# Mutating a minibinder against a ribbon-helix-helix protein

The target is a ribbon-helix-helix domain-containing protein from Alphaproteobacteria.

Target sequence: MSDLVKRSFTLSGHRTSVALEPEFWTVLERMAADVPLASLVARLDASRPANRPLASALRVAALQFVKHDRDRQGNLAPQA

Starting binder: EESLLEQLERLLERLAKRLAKVDPPIKAILKIIEKALKRAKSSSSSSSSESEFEIAREAFKENGLEDIFEILVLLIEILIEED

Predicted starting complex, target first:
Amino acid sequence: MSDLVKRSFTLSGHRTSVALEPEFWTVLERMAADVPLASLVARLDASRPANRPLASALRVAALQFVKHDRDRQGNLAPQA
Amino acid sequence: EESLLEQLERLLERLAKRLAKVDPPIKAILKIIEKALKRAKSSSSSSSSESEFEIAREAFKENGLEDIFEILVLLIEILIEED
Repeated sequence: MSDLVKRSFTLSGHRTSVALEPEFWTVLERMAADVPLASLVARLDASRPANRPLASALRVAALQFVKHDRDRQGNLAPQA
Repeated sequence: EESLLEQLERLLERLAKRLAKVDPPIKAILKIIEKALKRAKSSSSSSSSESEFEIAREAFKENGLEDIFEILVLLIEILIEED
């Protein structure tokens, strides 16, 4: 029933669990590239607004990365 | 390897199934979001489309799903730009 994948991180000295749809984890791993996923998550957690849950910040960051990645790859030919 | 766009389309289906309980029906909500985003890009104005968007946003907020609503908006925005 649940399509969420749960992963745990130590953030600011606390264990935090984040459940995201698997497609988000795939994008976040791609976004992290050769940096550990935990390091990316910690950076996004530190930069998120206090009123925004971590899972929401991760989802937004992932989708914004896809938009930027699409522009880099799919929009190489804005000549038409 | 599955493309990011294929993954995002599957993600939208997952979210739609998970949100089937939200009133109004998820299909109507997706149409409302799509219409509002296309209007914003074209700079045409329509008060009814923007009112429907805010009504849908409030329904998600009342169900504790405002963050999911934001994600739906971003997903549809990406998918519109691919077309």

All structures and binding outcomes here are computed predictions, and none comes from an assay.

## The edges of the interface and the helix 1 face

The first mutant combines Arg18Gln, Ile33Leu and Asp67Phe. The binder's Arg18 forms a salt bridge with target Glu21 but also sits near the like-charged Arg59. Ile33 has no steady target contact, and Asp67 rests against target Ser56. The predicted binding call is a gain, so this becomes the current lead.

Gln18 now hydrogen-bonds to the backbone of target Met1, Leu33 stays out of the interface, and Phe67 lies against target Arg52, Pro53 and Ser56. Binder Leu4 shifts from target Arg30 to Val27, Arg10 loses its salt bridge to Glu23, and Arg14 packs less against Asp3. Broader ring contact and relief of repulsion are both plausible reasons, but no mutation can be credited alone.

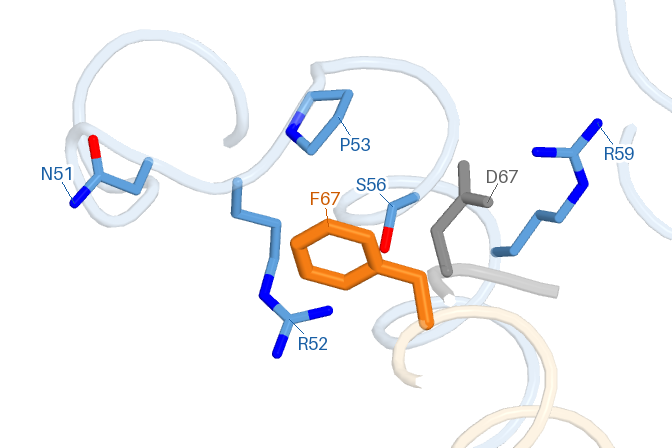
Asp67Phe with target Arg52, Pro53 and Ser56, showing the old side chain in gray, the new one in orange and target residues in blue. Only one of the repeated predictions is pictured each time, with dashes for its possible hydrogen bonds; only those that persist from model to model count as bonds in the text.

Next come Leu11Phe, Arg14Ala, Leu75Phe and Glu77Arg. On helix 1, Leu11 contacts target Glu21, Glu23 and Phe24, while Arg14 pairs with Asp3 and Glu23. On helix 4, Leu75 touches target Leu63 and Glu77 pairs with Lys67. Evaluated computationally for binding, the set is strongly unfavorable. No reliable complex emerges, perhaps because two rings crowd the interface while the charge pairing is undone.

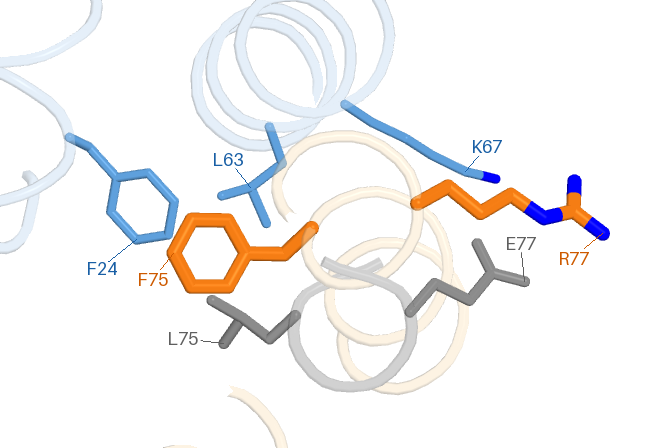
Leu75Phe and Glu77Arg overlaid on the lead's pose, with target Phe24, Leu63 and Lys67.

Leu15Lys changes a helix 1 residue that only grazes target Glu21. Carrying it, the binder is predicted to be badly impaired relative to the current lead. Yet Lys15 forms salt bridges with target Asp3 and Glu21, and binder Leu4 regains target Arg30. These contacts don't explain the drop. Leucine may support the binder's own packing, or partly burying a lysine may cost more than its salt bridges return.

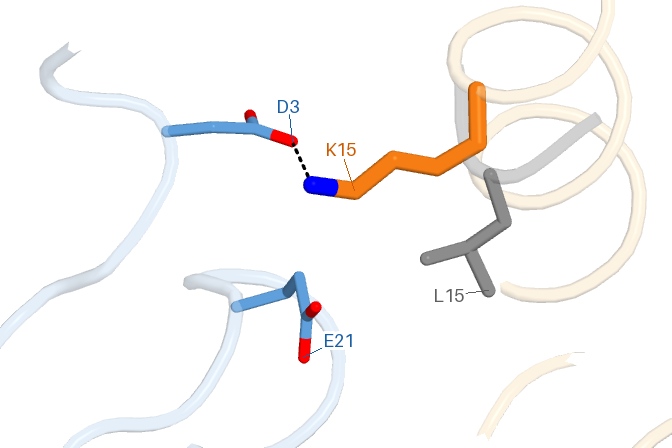
Leu15Lys with target Asp3 and Glu21.

## Helix 4 and the region around target Arg70

Leu74Asn, Leu75Ile, Ile78Leu and Glu81Tyr all fall on helix 4. The three original hydrophobic residues share target Leu63, with Leu74 also reaching Val60 and Gln64, and Ile78 reaching Val66 and Lys67. Glu81 has a backbone hydrogen bond to target Arg70 and lies near the like-charged Asp71. Versus the current lead, this mutant is probably a much weaker binder. Its placement is uncertain, and a polar asparagine facing a hydrophobic patch is one suspect.

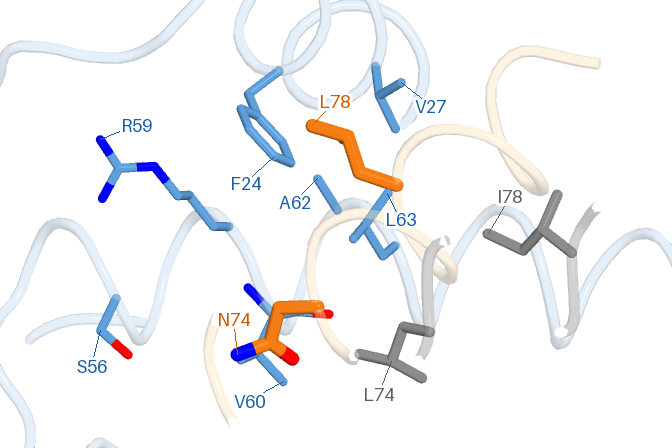
Leu74Asn and Ile78Leu superimposed on the lead's pose, with target residues including Val60 and Leu63.

Glu82Asp shortens a side chain near the binder's C-terminus that forms a salt bridge with target Arg70. In silico, affinity is on par with the current lead, which stays in place. Asp82 only brushes Arg70, and binder Leu5 loses its contact with that arginine. The salt bridge seems to contribute little, as is common for exposed ion pairs.

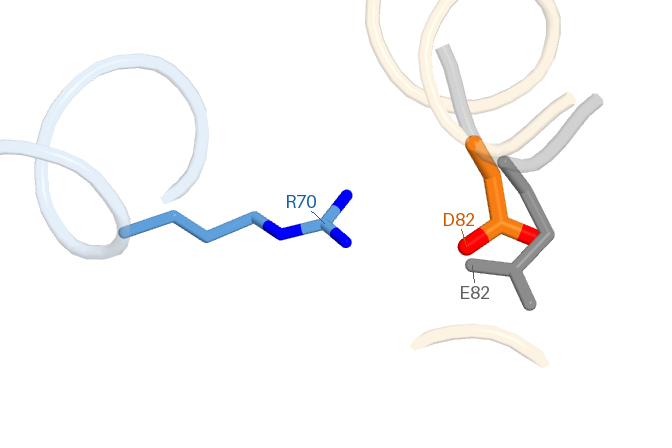
Glu82Asp with target Arg70.

The next mutant has Leu5Asp, Leu8Ile and Glu82Gln. Leu5 lies against target Arg70, Leu8 against Val66, and Glu82 pairs with Arg70. On a quick computational pass, the trio seems to hurt binding severely. The model finds no dependable binding mode. Since the Glu82 salt bridge looks dispensable, I suspect helix 1, where aspartate replaces a nonpolar contact and isoleucine reshapes another.

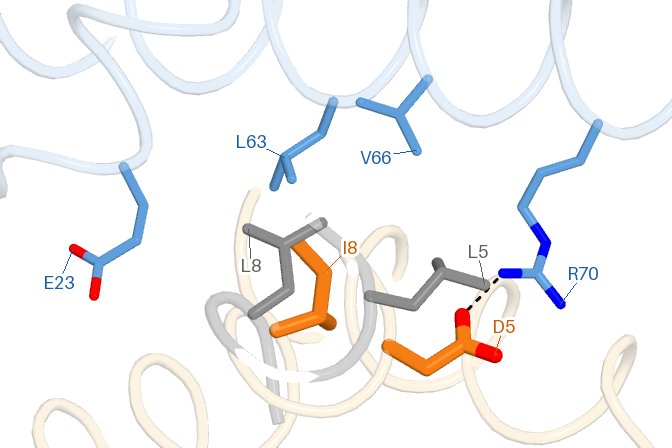
Leu8Ile and Leu5Asp with target Glu23, Leu63, Val66 and Arg70.

Leu5Trp, Glu70Met and Leu74Gly are tried together. Leu5 touches target Arg70, Glu70 pairs with Arg52 and touches Val60, and Leu74 covers Val60, Leu63 and Gln64. The computed binding call is a large loss, with no trustworthy pose. Glycine would strip away hydrophobic cover and loosen the helix, though the lost salt bridge and bulky tryptophan may also matter.

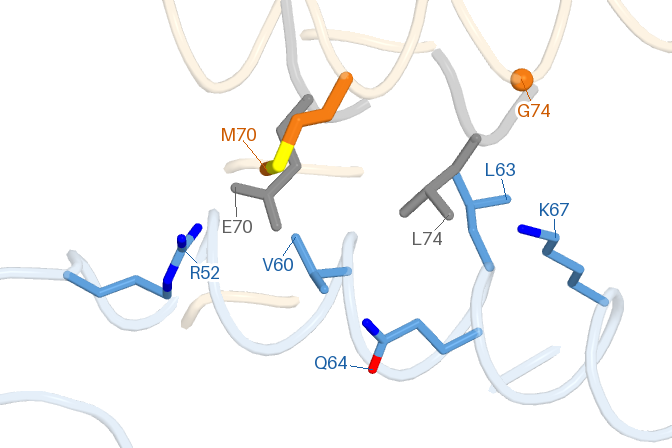
Leu74Gly and Glu70Met placed on the lead's pose, with target Arg52, Val60, Leu63 and Gln64.

Glu82Ala replaces the glutamate paired with target Arg70 with a small, neutral residue. Evaluated for its modelled effect on binding, it comes out favorable and becomes the current lead. Ala82 hardly reaches Arg70, so new contacts don't account for the gain. Aspartate also gave up the bridge, but without benefit. The difference may be that alanine favors a helix and removes a negative charge from an already acidic C-terminus.

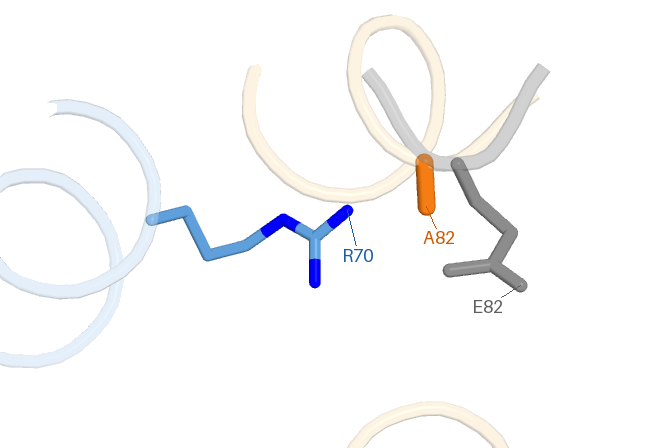
Glu82Ala with target Arg70.

## The hydrophobic contacts and their charged neighbors

Leu4Ile, Leu8His, Leu11Ala and Phe67Tyr span both contact helices. Leu4 meets target Val27, Leu8 meets Val66, Leu11 sits against Glu21, Glu23 and Phe24, and Phe67 covers Arg52, Pro53 and Ser56. With these mutations, predicted binding is heavily impaired against the current lead. The complex is poorly defined, plausibly because polar histidine and small alanine erode the nonpolar stripe along helix 1.

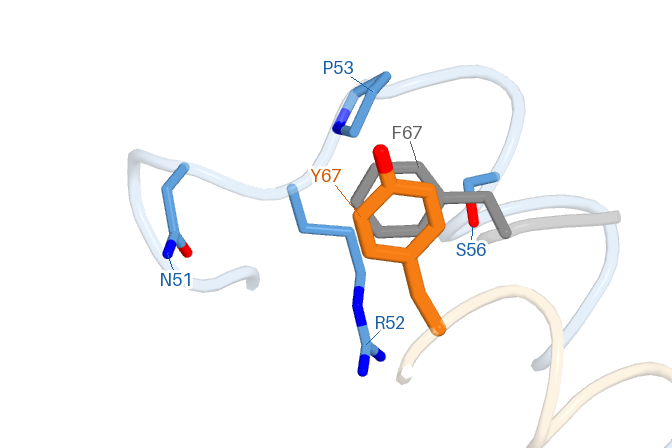
Phe67Tyr with target Asn51, Arg52, Pro53 and Ser56.

Leu11Ile, Phe67Met and Leu74Phe keep all three sites hydrophobic. The original residues lie at target Phe24, Pro53 and the Val60/Leu63 patch, respectively. Next to the current lead, this variant is expected to be by far the weaker binder. It has no convincing docked arrangement, which suggests that side-chain shape matters as well as hydrophobicity at one or more of these sites.

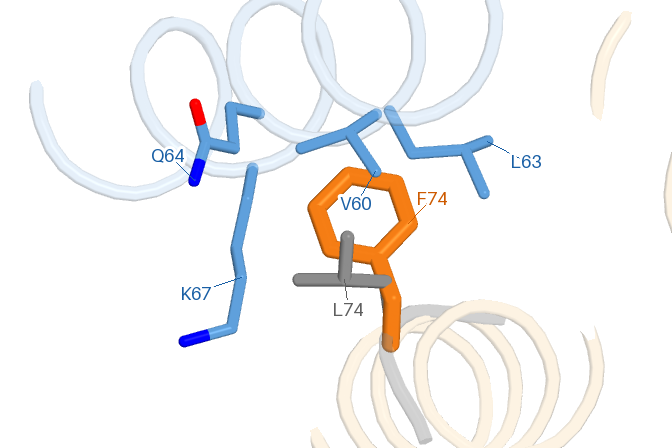
Leu74Phe overlaid on the lead's pose, with target Val60, Leu63, Gln64 and Lys67.

Another mutant carries Leu11Arg, Phe67Tyr, Glu70Gly and Glu81Trp. Leu11 contacts target Phe24 and nearby glutamates, Phe67 and Glu70 both engage Arg52, and Glu81 is close to Asp71. In silico, affinity falls far below the current lead's, and the interface cannot be placed reliably. Arginine might seem suited to those glutamates, but it probably serves Phe24 poorly. Glycine also removes a salt bridge and may weaken helix 4.

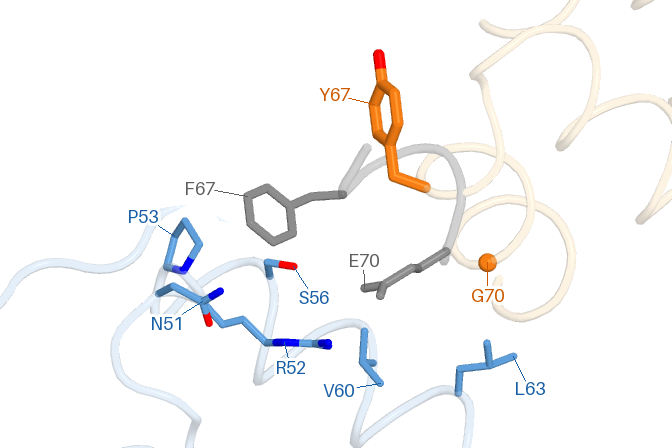
Phe67Tyr and Glu70Gly with target residues including Arg52, Pro53 and Val60.

Gln7Leu, Leu74Lys and Glu81Asp follow. Gln7 skims target Glu23 and Thr26, Leu74 sits on Val60, Leu63 and Gln64, and Glu81 is near Asp71. A quick look at the prediction suggests serious harm to binding. No credible pose results. The other two sites are peripheral, so the likeliest cause is a lysine charge pushed against the hydrophobic patch.

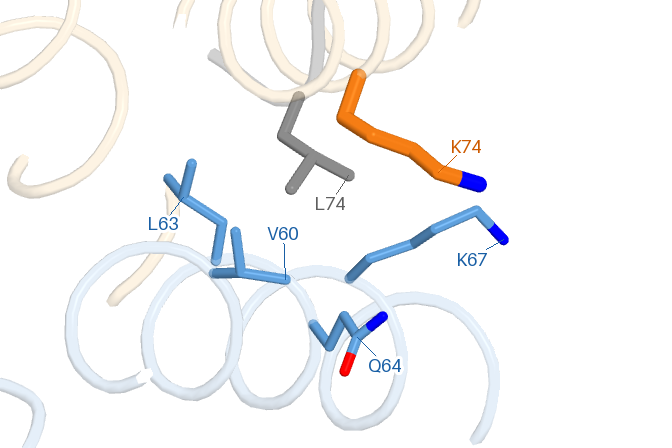
Leu74Lys with target Val60, Leu63, Gln64 and Lys67.

Leu74Lys appears again with Arg14Glu, Leu75Gln and Glu77Gln. Both leucines contact target Leu63, while Arg14 pairs with Asp3 and Glu23, and Glu77 with Lys67. The predicted call on binding is a steep loss. The model cannot settle on a complex, which would fit polar groups over Leu63 and a new glutamate facing acidic target residues.

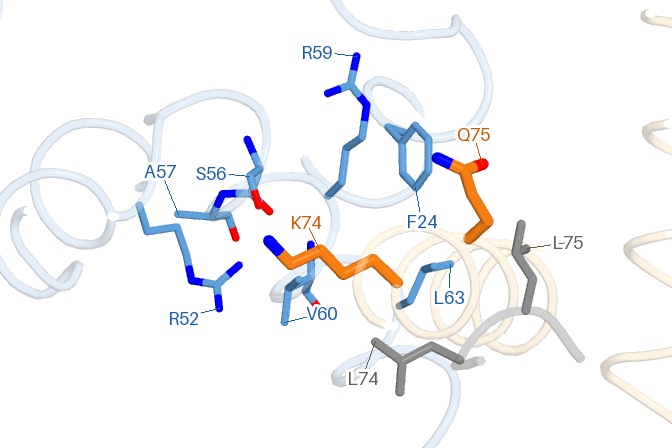
Leu74Lys and Leu75Gln set on the lead's pose, with target residues including Phe24, Val60 and Leu63.

Leu8Ile, Phe67Met, Leu74Ala and Glu77Arg alter the residues facing target Val66, Pro53, Leu63 and Lys67, respectively. When their effect on binding is computed, the call is very unfavorable. The binding geometry is unresolved. Alanine probably leaves a gap over Leu63, and arginine puts a positive charge opposite Lys67.

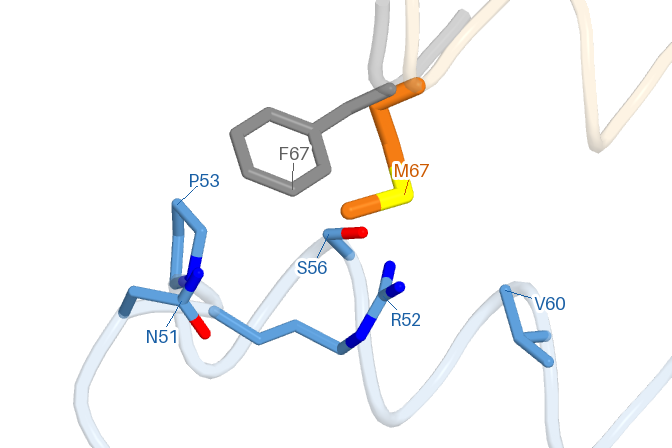
Phe67Met superimposed on the lead's pose, with target Arg52, Pro53 and Ser56.

Leu11Phe is now combined with Glu70Asp and Ile78Val. Leu11 adjoins target Phe24, Glu70 pairs with Arg52, and Ile78 touches Leu63, Val66 and Lys67. Carrying these mutations, the binder is modelled as greatly impaired relative to the current lead, with no reliable placement. Each swap is chemically mild, but enlarging one side chain while shortening two may spoil a close fit.

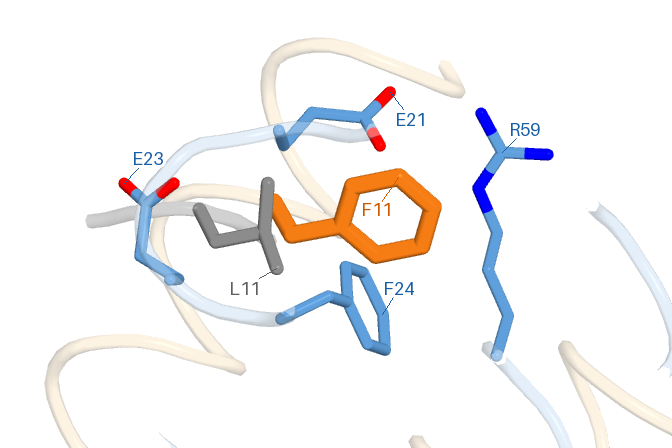
Leu11Phe with target Glu21, Glu23, Phe24 and Arg59.

Leu74Ile, Leu75Arg and Glu77Met change the two leucines on target Leu63 and the glutamate paired with Lys67. Versus the current lead, this mutant is predicted to bind far more weakly. Its pose is too uncertain to read contacts from. Arginine in the hydrophobic patch is an obvious suspect, so the result says little about isoleucine alone at position 74.

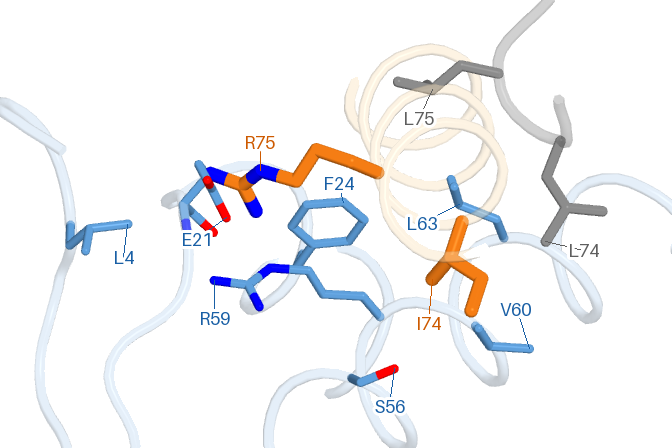
Leu74Ile and Leu75Arg overlaid on the lead's pose, with target residues including Phe24, Arg59, Val60 and Leu63.

## Helix 1 and positions away from the target

Leu5Met, Arg14Glu and Leu15Val all sit on helix 1. Leu5 touches target Arg70, Arg14 bridges Asp3 and Glu23, and Leu15 lightly contacts Glu21. In silico, affinity declines sharply from the current lead, and no well-defined complex forms. Charge reversal at position 14 probably turns attraction into repulsion. The earlier Leu15Lys result hints that losing Leu15 may add to the damage.

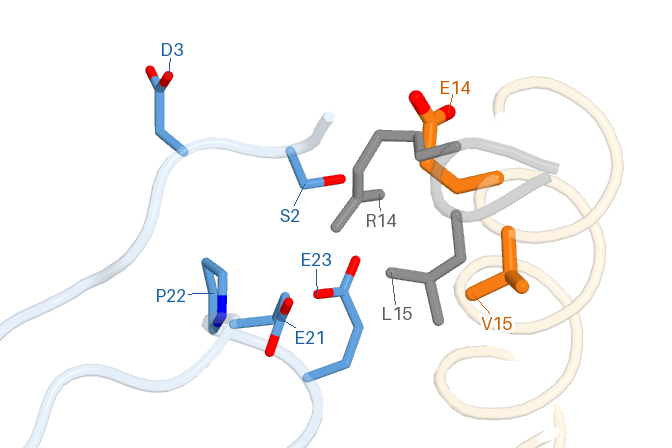
Arg14Glu and Leu15Val with target residues including Asp3, Glu21 and Glu23.

Leu5Ile comes with Leu12Phe, Asn63Ala and Ile68Met. Leu5 rests against target Arg70, while the other three binder residues have no steady target contact. On a quick computational pass, the set seems to help binding, and it becomes the current lead. Ile5 keeps the Arg70 contact, the other three remain off the interface, and binder Glu81 is no longer close to target Asp71. Less repulsion or better internal packing could be responsible, but the contacts offer no clear explanation and no mutation is isolated.

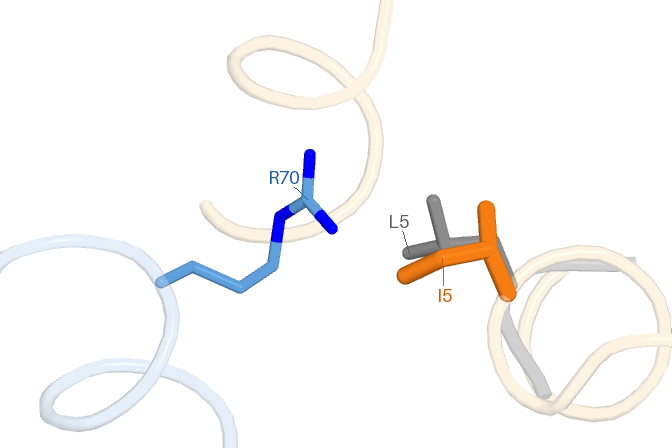
Leu5Ile with target Arg70.

## What this target wants from a binder

The best design overall carries Leu5Ile, Leu12Phe, Arg18Gln, Ile33Leu, Asn63Ala, Phe in place of Asp67, Ile68Met and Glu82Ala. It is predicted to bind far better than the starting binder, with a confidently modelled interface.

Final binder: EESLIEQLERLFERLAKQLAKVDPPIKAILKILEKALKRAKSSSSSSSSESEFEIAREAFKEAGLEFMFEILVLLIEILIEAD

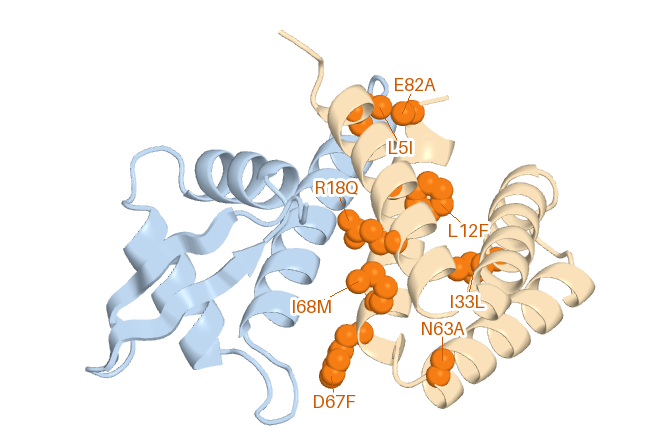
The final complex, with the target in pale blue, the binder in pale orange and side chains that differ from the start as orange spheres.

The predictions favor an aliphatic center on helix 4, with binder Ile71, Leu74, Leu75 and Ile78 covering target Val60, Leu63 and Val66. Helix 1 extends that surface, with Leu4 on target Val27, Ile5 on Arg70, Leu8 on Val66 and Leu11 on Phe24. Every mutant that changes Leu11 or Leu74 fares much worse, although all carry other mutations too, and Ile71 is never varied.

Around that center, the favored designs keep a positive Arg14 facing target Asp3 and Glu23, and acidic Glu70 and Glu77 facing Arg52 and Lys67. They also have an aromatic Phe67 against target Pro53 and a neutral Gln18, which hydrogen-bonds to Asp3 in the final model.

The predictions argue against putting charges, glycine or differently shaped side chains in the hydrophobic center, and against reversing the charges around it. They also discourage adding salt bridges for their own sake: Lys15 makes new ones and is predicted to bind much worse than leucine, while Ala82 gives one up and is predicted to bind better than glutamate.